The starting design is a helical minibinder of 94 residues, modelled against RNA pyrophosphohydrolase from Acetobacteraceae.

Target sequence: MPDLPYRRNVGAALFNADGRVLVARRADVARDAWQLPQGGLDEGEDPRIAVLRELREEIGTDHAEIIGEVGEWLNYDLPPELLGKALRGRYRGQTQKWFALRFLGDDSEIRLDLDPHPEFNAWRWAELAELPEIVVAFRRPIYRRLAEEFARFAQGA

Starting binder sequence: SEEEKDEKELEKIIKELAKYLKKVVESGIIDKDISDEIFEKVDKFFEKHKDSDFARKLFLRISELEDEFIKYKNEKVEYIFLVLYVIYFKHRGQ

Co-folded model of the target and the binder:
Amino acid sequence: MPDLPYRRNVGAALFNADGRVLVARRADVARDAWQLPQGGLDEGEDPRIAVLRELREEIGTDHAEIIGEVGEWLNYDLPPELLGKALRGRYRGQTQKWFALRFLGDDSEIRLDLDPHPEFNAWRWAELAELPEIVVAFRRPIYRRLAEEFARFAQGA
Amino acid sequence: SEEEKDEKELEKIIKELAKYLKKVVESGIIDKDISDEIFEKVDKFFEKHKDSDFARKLFLRISELEDEFIKYKNEKVEYIFLVLYVIYFKHRGQ
Repeated sequence: MPDLPYRRNVGAALFNADGRVLVARRADVARDAWQLPQGGLDEGEDPRIAVLRELREEIGTDHAEIIGEVGEWLNYDLPPELLGKALRGRYRGQTQKWFALRFLGDDSEIRLDLDPHPEFNAWRWAELAELPEIVVAFRRPIYRRLAEEFARFAQGA
Repeated sequence: SEEEKDEKELEKIIKELAKYLKKVVESGIIDKDISDEIFEKVDKFFEKHKDSDFARKLFLRISELEDEFIKYKNEKVEYIFLVLYVIYFKHRGQ
């Protein structure tokens, strides 16, 4: 499969007024595995529209405004030597567009239980700088980049 | 029943993975043929069950094994779980 495209994703660093970022804990991992809201981009979908749709779908609210973005799409691939021949040709990786957003609502608007099979079972406001230490290992390089890129939003105005 | 077969397949995958992880801890060596076989079984299971709770159930069991094995601080074991996480999240669109 020499020409498989990257799967396109969008992700949201949603900041509250205190400069902390929303993280959600996966319901399908036994350890505490926190992550930012993220999901797939529909074909032809504007990433700025998609990131608000993902917030609605994952945390029950899109009451937010985009205040920044990483200027480039961030990729992750598995090293080919790590996968067997059958999997290597099927899994190219993802390319992700990341936005910083300001949350404009009250915490009570955040609902994880609107989906009958929720992906997340808890959420909290976290320090941006702690993100690389609380996520599953494969997400760590991108989240380290996010902590750098979005540091200006973690301190308010 | 079909659900009983799927449960047995899930348990077989977990048993095989656990046995392999113990060998990796003891030897410090990844046997690529064994790990590829397990990854393929897991990938096919997730694809077969993308619309049911069995994919989430298998992955929860995998993550319970990870939690059990974290005490060994073994980089090869951590590597195996990295691959399993990526396979799962590929199927979840994450």

The binder's fourth helix lies across a largely hydrophobic target surface that includes L78, L82, Y91, V136 and F138. Its third helix follows the target loop at V29 to R31, its second helix reaches target L87, and its last residue sits among polar groups. All structures and effects on binding described here come from computation, with nothing measured.

## Round 1: E66R

Binder E66, in helix 3, forms a salt bridge with target R31. What happens when it becomes arginine?

Computed binding goes down sharply, and the model cannot place the variant reliably. The likely cause is that an attractive pair has become two neighbouring positive charges.

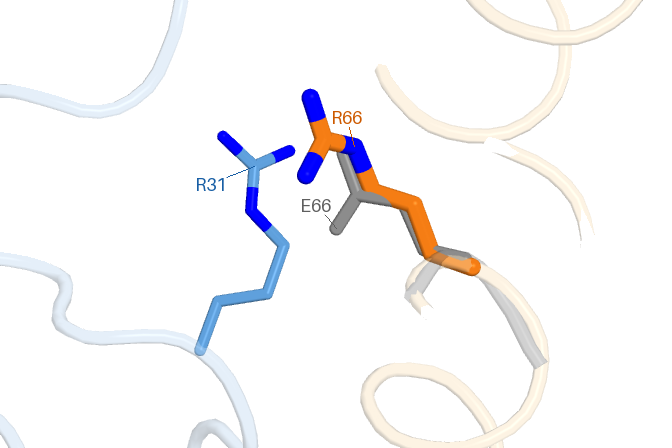
E66R laid onto the earlier pose, with the old side chain in gray, the new one in orange and target R31 in blue. Each close-up shows one of several predicted models, with close polar atoms joined by dashes; the text follows the consensus of the predictions, so the two can differ.

## Round 2: F59L

Binder F59, also in helix 3, rests against target V29. How does leucine compare?

It ranks about level with the baseline, so F59 stays. Leucine still meets V29, while binder R56 gains a contact with target D28 and binder Y85 loses one with target V136. An aromatic ring seems unnecessary here.

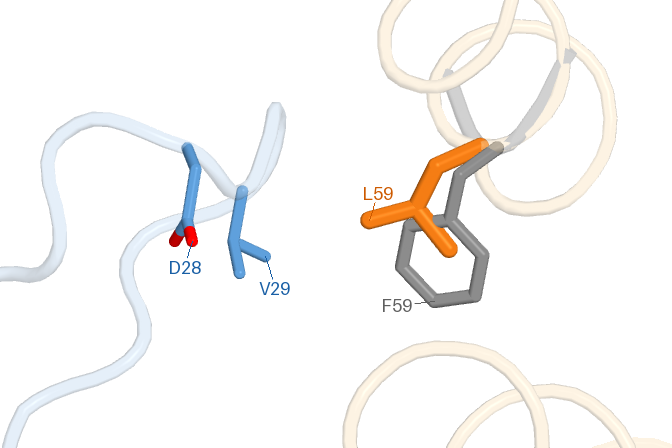
F59L beside target D28 and V29, with the old binder laid onto the new pose.

## Round 3: Q94I

The binder's terminal Q94 hydrogen-bonds to target R26, Q35 and E119, and its backbone bonds to target Q94 and R139. What does isoleucine do there?

The variant is less likely to bind, by the model, and its pose is uncertain. A hydrocarbon side chain cannot make hydrogen bonds, which probably leaves these polar partners unsatisfied.

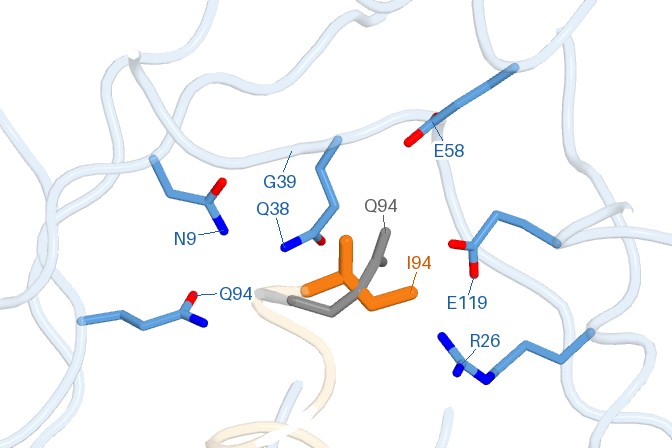
Q94I among target residues including R26, Q38 and E119.

## Round 4: F89S

In helix 4, binder F89 lies against target R26 and F138. How does serine fare in its place?

It ranks far lower, with no dependable pose. Serine is small and polar, so it presumably leaves empty the space that the ring fills.

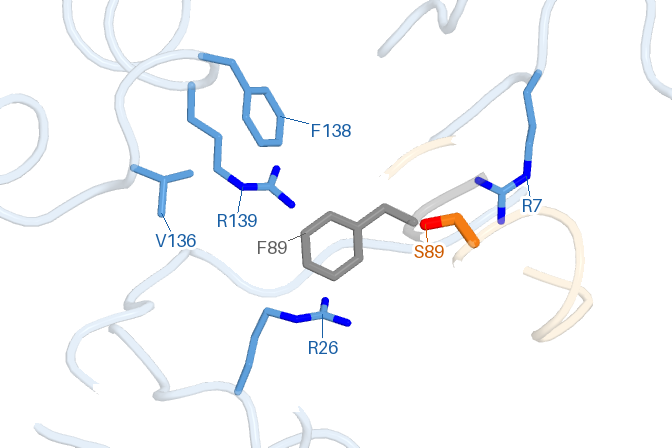
F89S near target R26, V136, F138 and R139.

## Round 5: Q94D

The side chain of binder Q94 bonds to both a positive and a negative target residue, R26 and E119. What follows from making it aspartate?

Computed binding goes down, and the binder's position is unresolved. Aspartate could attract R26, but it lacks the amide's hydrogen-bond donor and may repel E119.

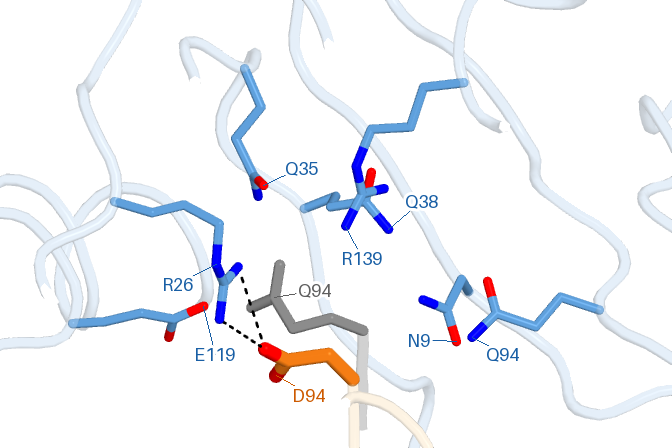
Q94D with target R26, Q35, E119 and R139 around it.

## Round 6: Q94Y

What if binder Q94, with its bonds to target R26, Q35 and E119, becomes tyrosine?

This replacement ranks lower and yields no trustworthy arrangement. The hydroxyl can form hydrogen bonds, but at the end of a large, rigid ring it probably cannot reproduce those of the amide.

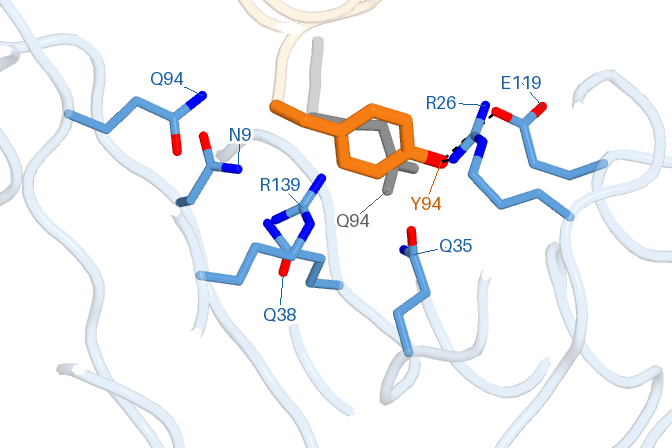
Q94Y amid target R26, Q35, Q38 and E119.

## Round 7: V86L

Binder V86, in helix 4, touches target L78, Y91 and F138. What is the effect of leucine, one carbon larger?

By the model, the design is less likely to bind. There is no reliable pose to inspect, but since both residues are hydrophobic, a mismatch of size or shape is plausible.

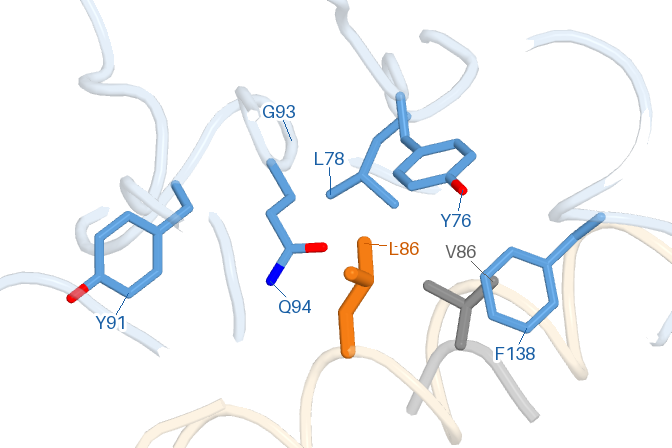
V86L facing target Y76, L78, Y91 and F138.

## Round 8: L82E

Binder L82, a turn earlier in helix 4, contacts target F138. How does the design respond to glutamate?

Computed binding goes up greatly, and L82E enters the baseline. The glutamate still lies against F138. In helix 2, binder D43 gains a contact with target A86 and a hydrogen bond to the backbone of target L87, while binder K32 comes near the similarly charged target K85. E82 forms no salt bridge with the target, so its own contacts do not explain the gain; the binder may settle differently as a whole.

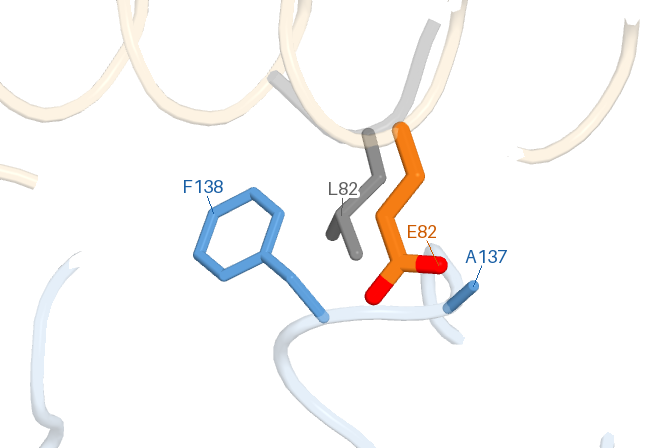
L82E next to target A137 and F138.

## Round 9: Y85V

From helix 4, binder Y85 touches target V29, V136 and F138. Where does a valine variant rank?

It ranks far below the baseline, and the model is unsure how it docks. Valine is probably too short to span these separate parts of the target as the ring does.

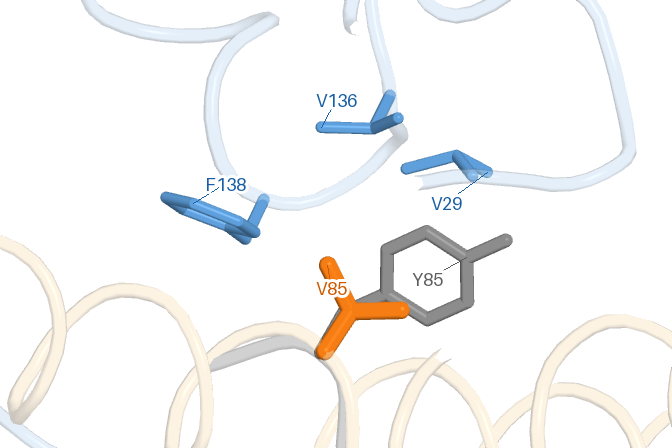
Y85V laid onto the earlier pose, with target V29, V136 and F138.

## Round 10: F39Y

In the current baseline, binder F39 in helix 2 leans on target E81. What comes of adding a hydroxyl to make tyrosine?

The design is more likely to bind, by the model, and F39Y is carried forward with L82E. Y39 touches both E81 and L82 of the target, although binder R56 loses a salt bridge with target D28. The wider contact may account for the gain, as no hydrogen bond from the hydroxyl to the target appears.

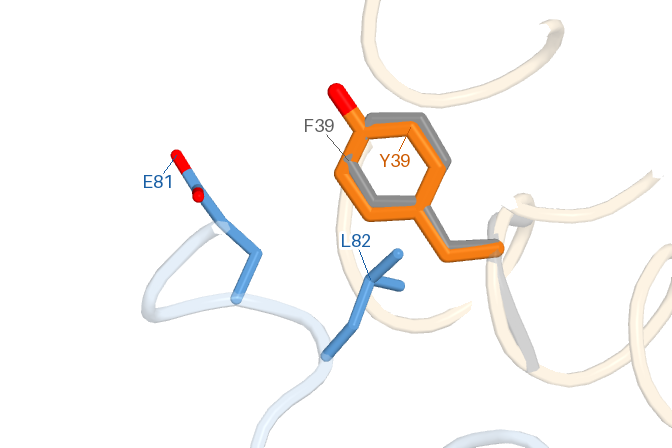
F39Y alongside target E81 and L82.

## Round 11: Y79K

Binder Y79, in helix 4, now rests on target E81 and hydrogen-bonds to it. What does lysine do opposite this acidic residue?

Computed binding goes down steeply. K79 only grazes E81, and a new contact between binder S63 and target A30 does not compensate. The ring apparently supplies a fit that a flexible chain of complementary charge cannot.

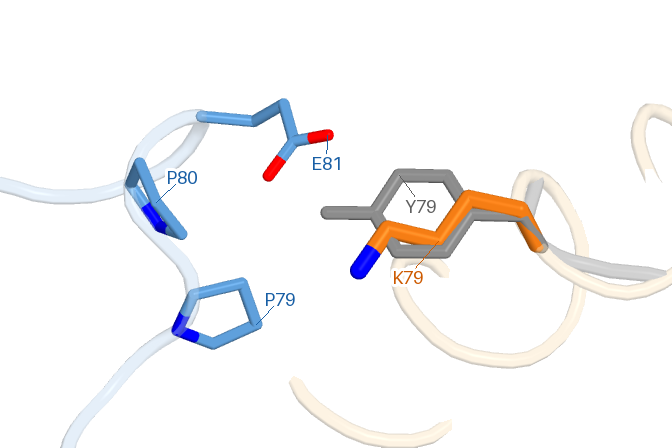
Y79K by target P79, P80 and E81.

## Round 12: I87L

Binder I87, in helix 4, sits against target L82. Does a switch to its isomer leucine matter?

It does: the variant ranks far lower. The contact with target L82 survives, but binder K90 loses its backbone hydrogen bond to target R7 and its packing against target Q94. Binder Q94 also loses a bond to the backbone of target Q38. The altered branching may shift the end of the helix and the tail beyond it.

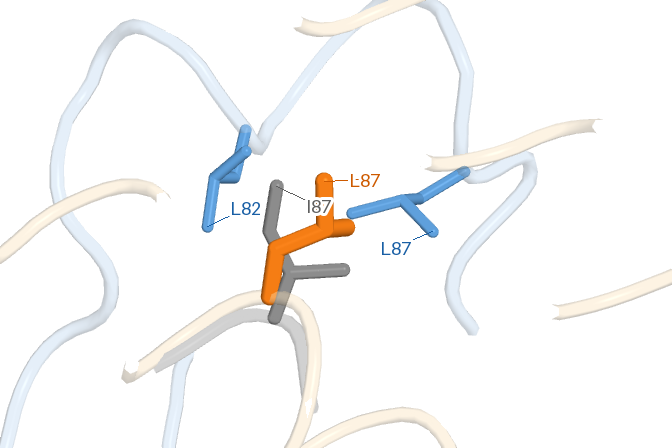
I87L with target L82 and L87.

## Round 13: K90M

Near the end of helix 4, binder K90 touches target Y76, L87 and Q94, hydrogen-bonds to that glutamine, and bonds through its backbone to target R7. How does methionine perform?

It ranks higher, and K90M joins the baseline. M90 keeps the backbone bond and the contacts with target L87 and Q94. It gives up Y76 and the side-chain hydrogen bond, but reaches target L78, Y91 and G93. A long, uncharged chain likely suits this mostly nonpolar patch better.

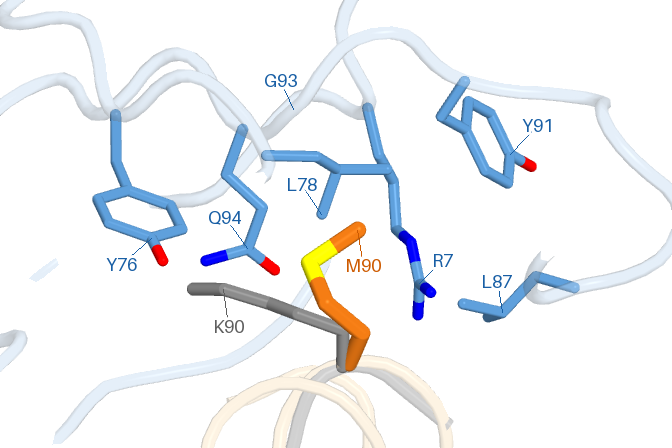
K90M surrounded by target R7, L78, L87, Y91 and Q94.

## Round 14: K32E

Binder K32, in helix 2, lies near another positive residue, target K85. What results from reversing the binder's charge there?

Computed binding is essentially unchanged, and K32 remains. The glutamate finds no lasting partner on the target, which suggests that this position contributes little with either charge.

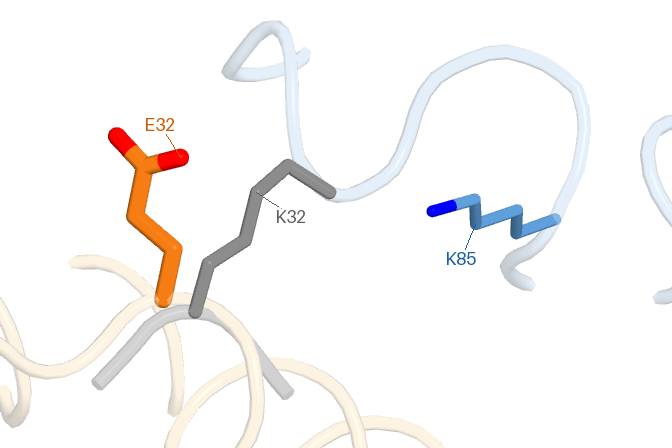
K32E and target K85.

## Round 15: E47D

Binder E47, in helix 2, makes a salt bridge with target R88. What changes with the shorter aspartate?

The design is about as likely to bind, by the model, so the baseline keeps E47. Aspartate preserves the bridge, while binder K50 comes near the like charge of R88. Either acid seems able to reach.

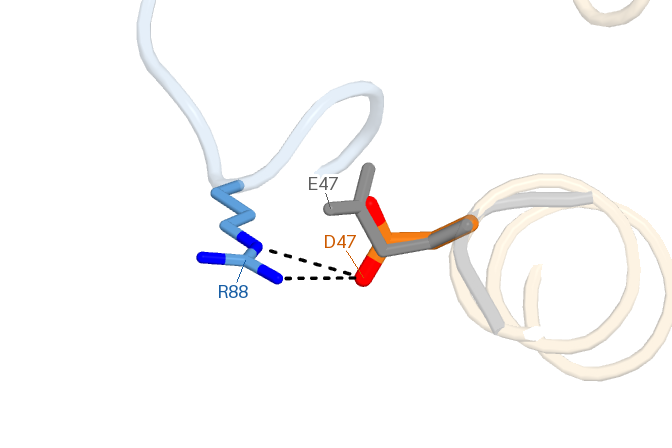
E47D opposite target R88.

## Round 16: Q94N

Binder Q94 now hydrogen-bonds to target R26, Q35, Q38, E119 and R139, partly through backbone atoms. How does asparagine compare?

It ranks about the same and is not carried forward. N94 loses the bond to R26, adds a side-chain bond to R139 and retains the rest. Set beside isoleucine, aspartate and tyrosine, which were tried on an earlier baseline, this suggests that a neutral amide matters more than its exact reach.

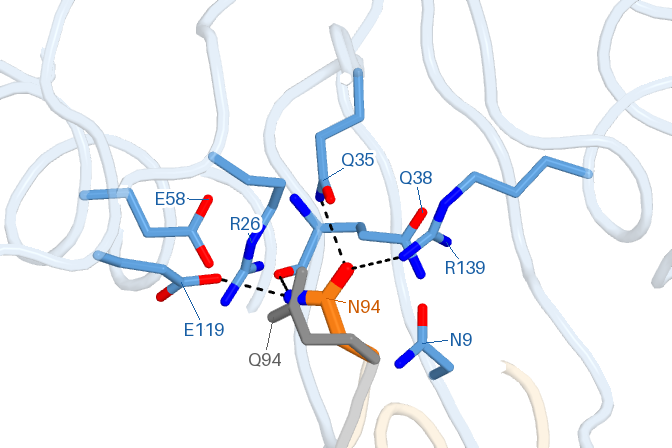
Q94N among target R26, Q35, Q38, E119 and R139.

## What the predictions favor

The best design carries L82E, F39Y and K90M, and ranks far higher than the start.

Final binder sequence: SEEEKDEKELEKIIKELAKYLKKVVESGIIDKDISDEIYEKVDKFFEKHKDSDFARKLFLRISELEDEFIKYKNEKVEYIFEVLYVIYFMHRGQ

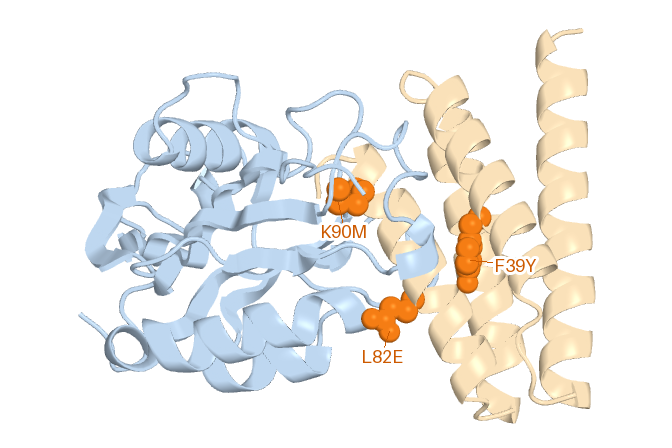
The whole final complex, with the target in pale blue, the binder in pale orange and the side chains that differ from the start as orange spheres.

The predictions favor an interface built on a closely fitted fourth helix. Binder Y85 and F89 provide large rings against target F138 and its neighbours, and binder Y79 both covers and hydrogen-bonds to target E81. Valine at binder position 86 and isoleucine at 87 are each preferred to leucine, and methionine at 90 to lysine. Glutamate is strongly favored over leucine at binder position 82, for reasons that remain unclear.

Around that helix, the model prefers tyrosine at binder position 39, an acid at 66 facing target R31, and a neutral amide at the binder's last position. Binder positions 32, 47 and 59 tolerate the replacements tried. The changes predicted to weaken binding, and so to avoid, are placing a positive charge opposite target R31, removing the binder's rings at 79, 85 or 89, reshaping its branched residues at 86 and 87, and giving it a hydrophobic, acidic or bulky final residue.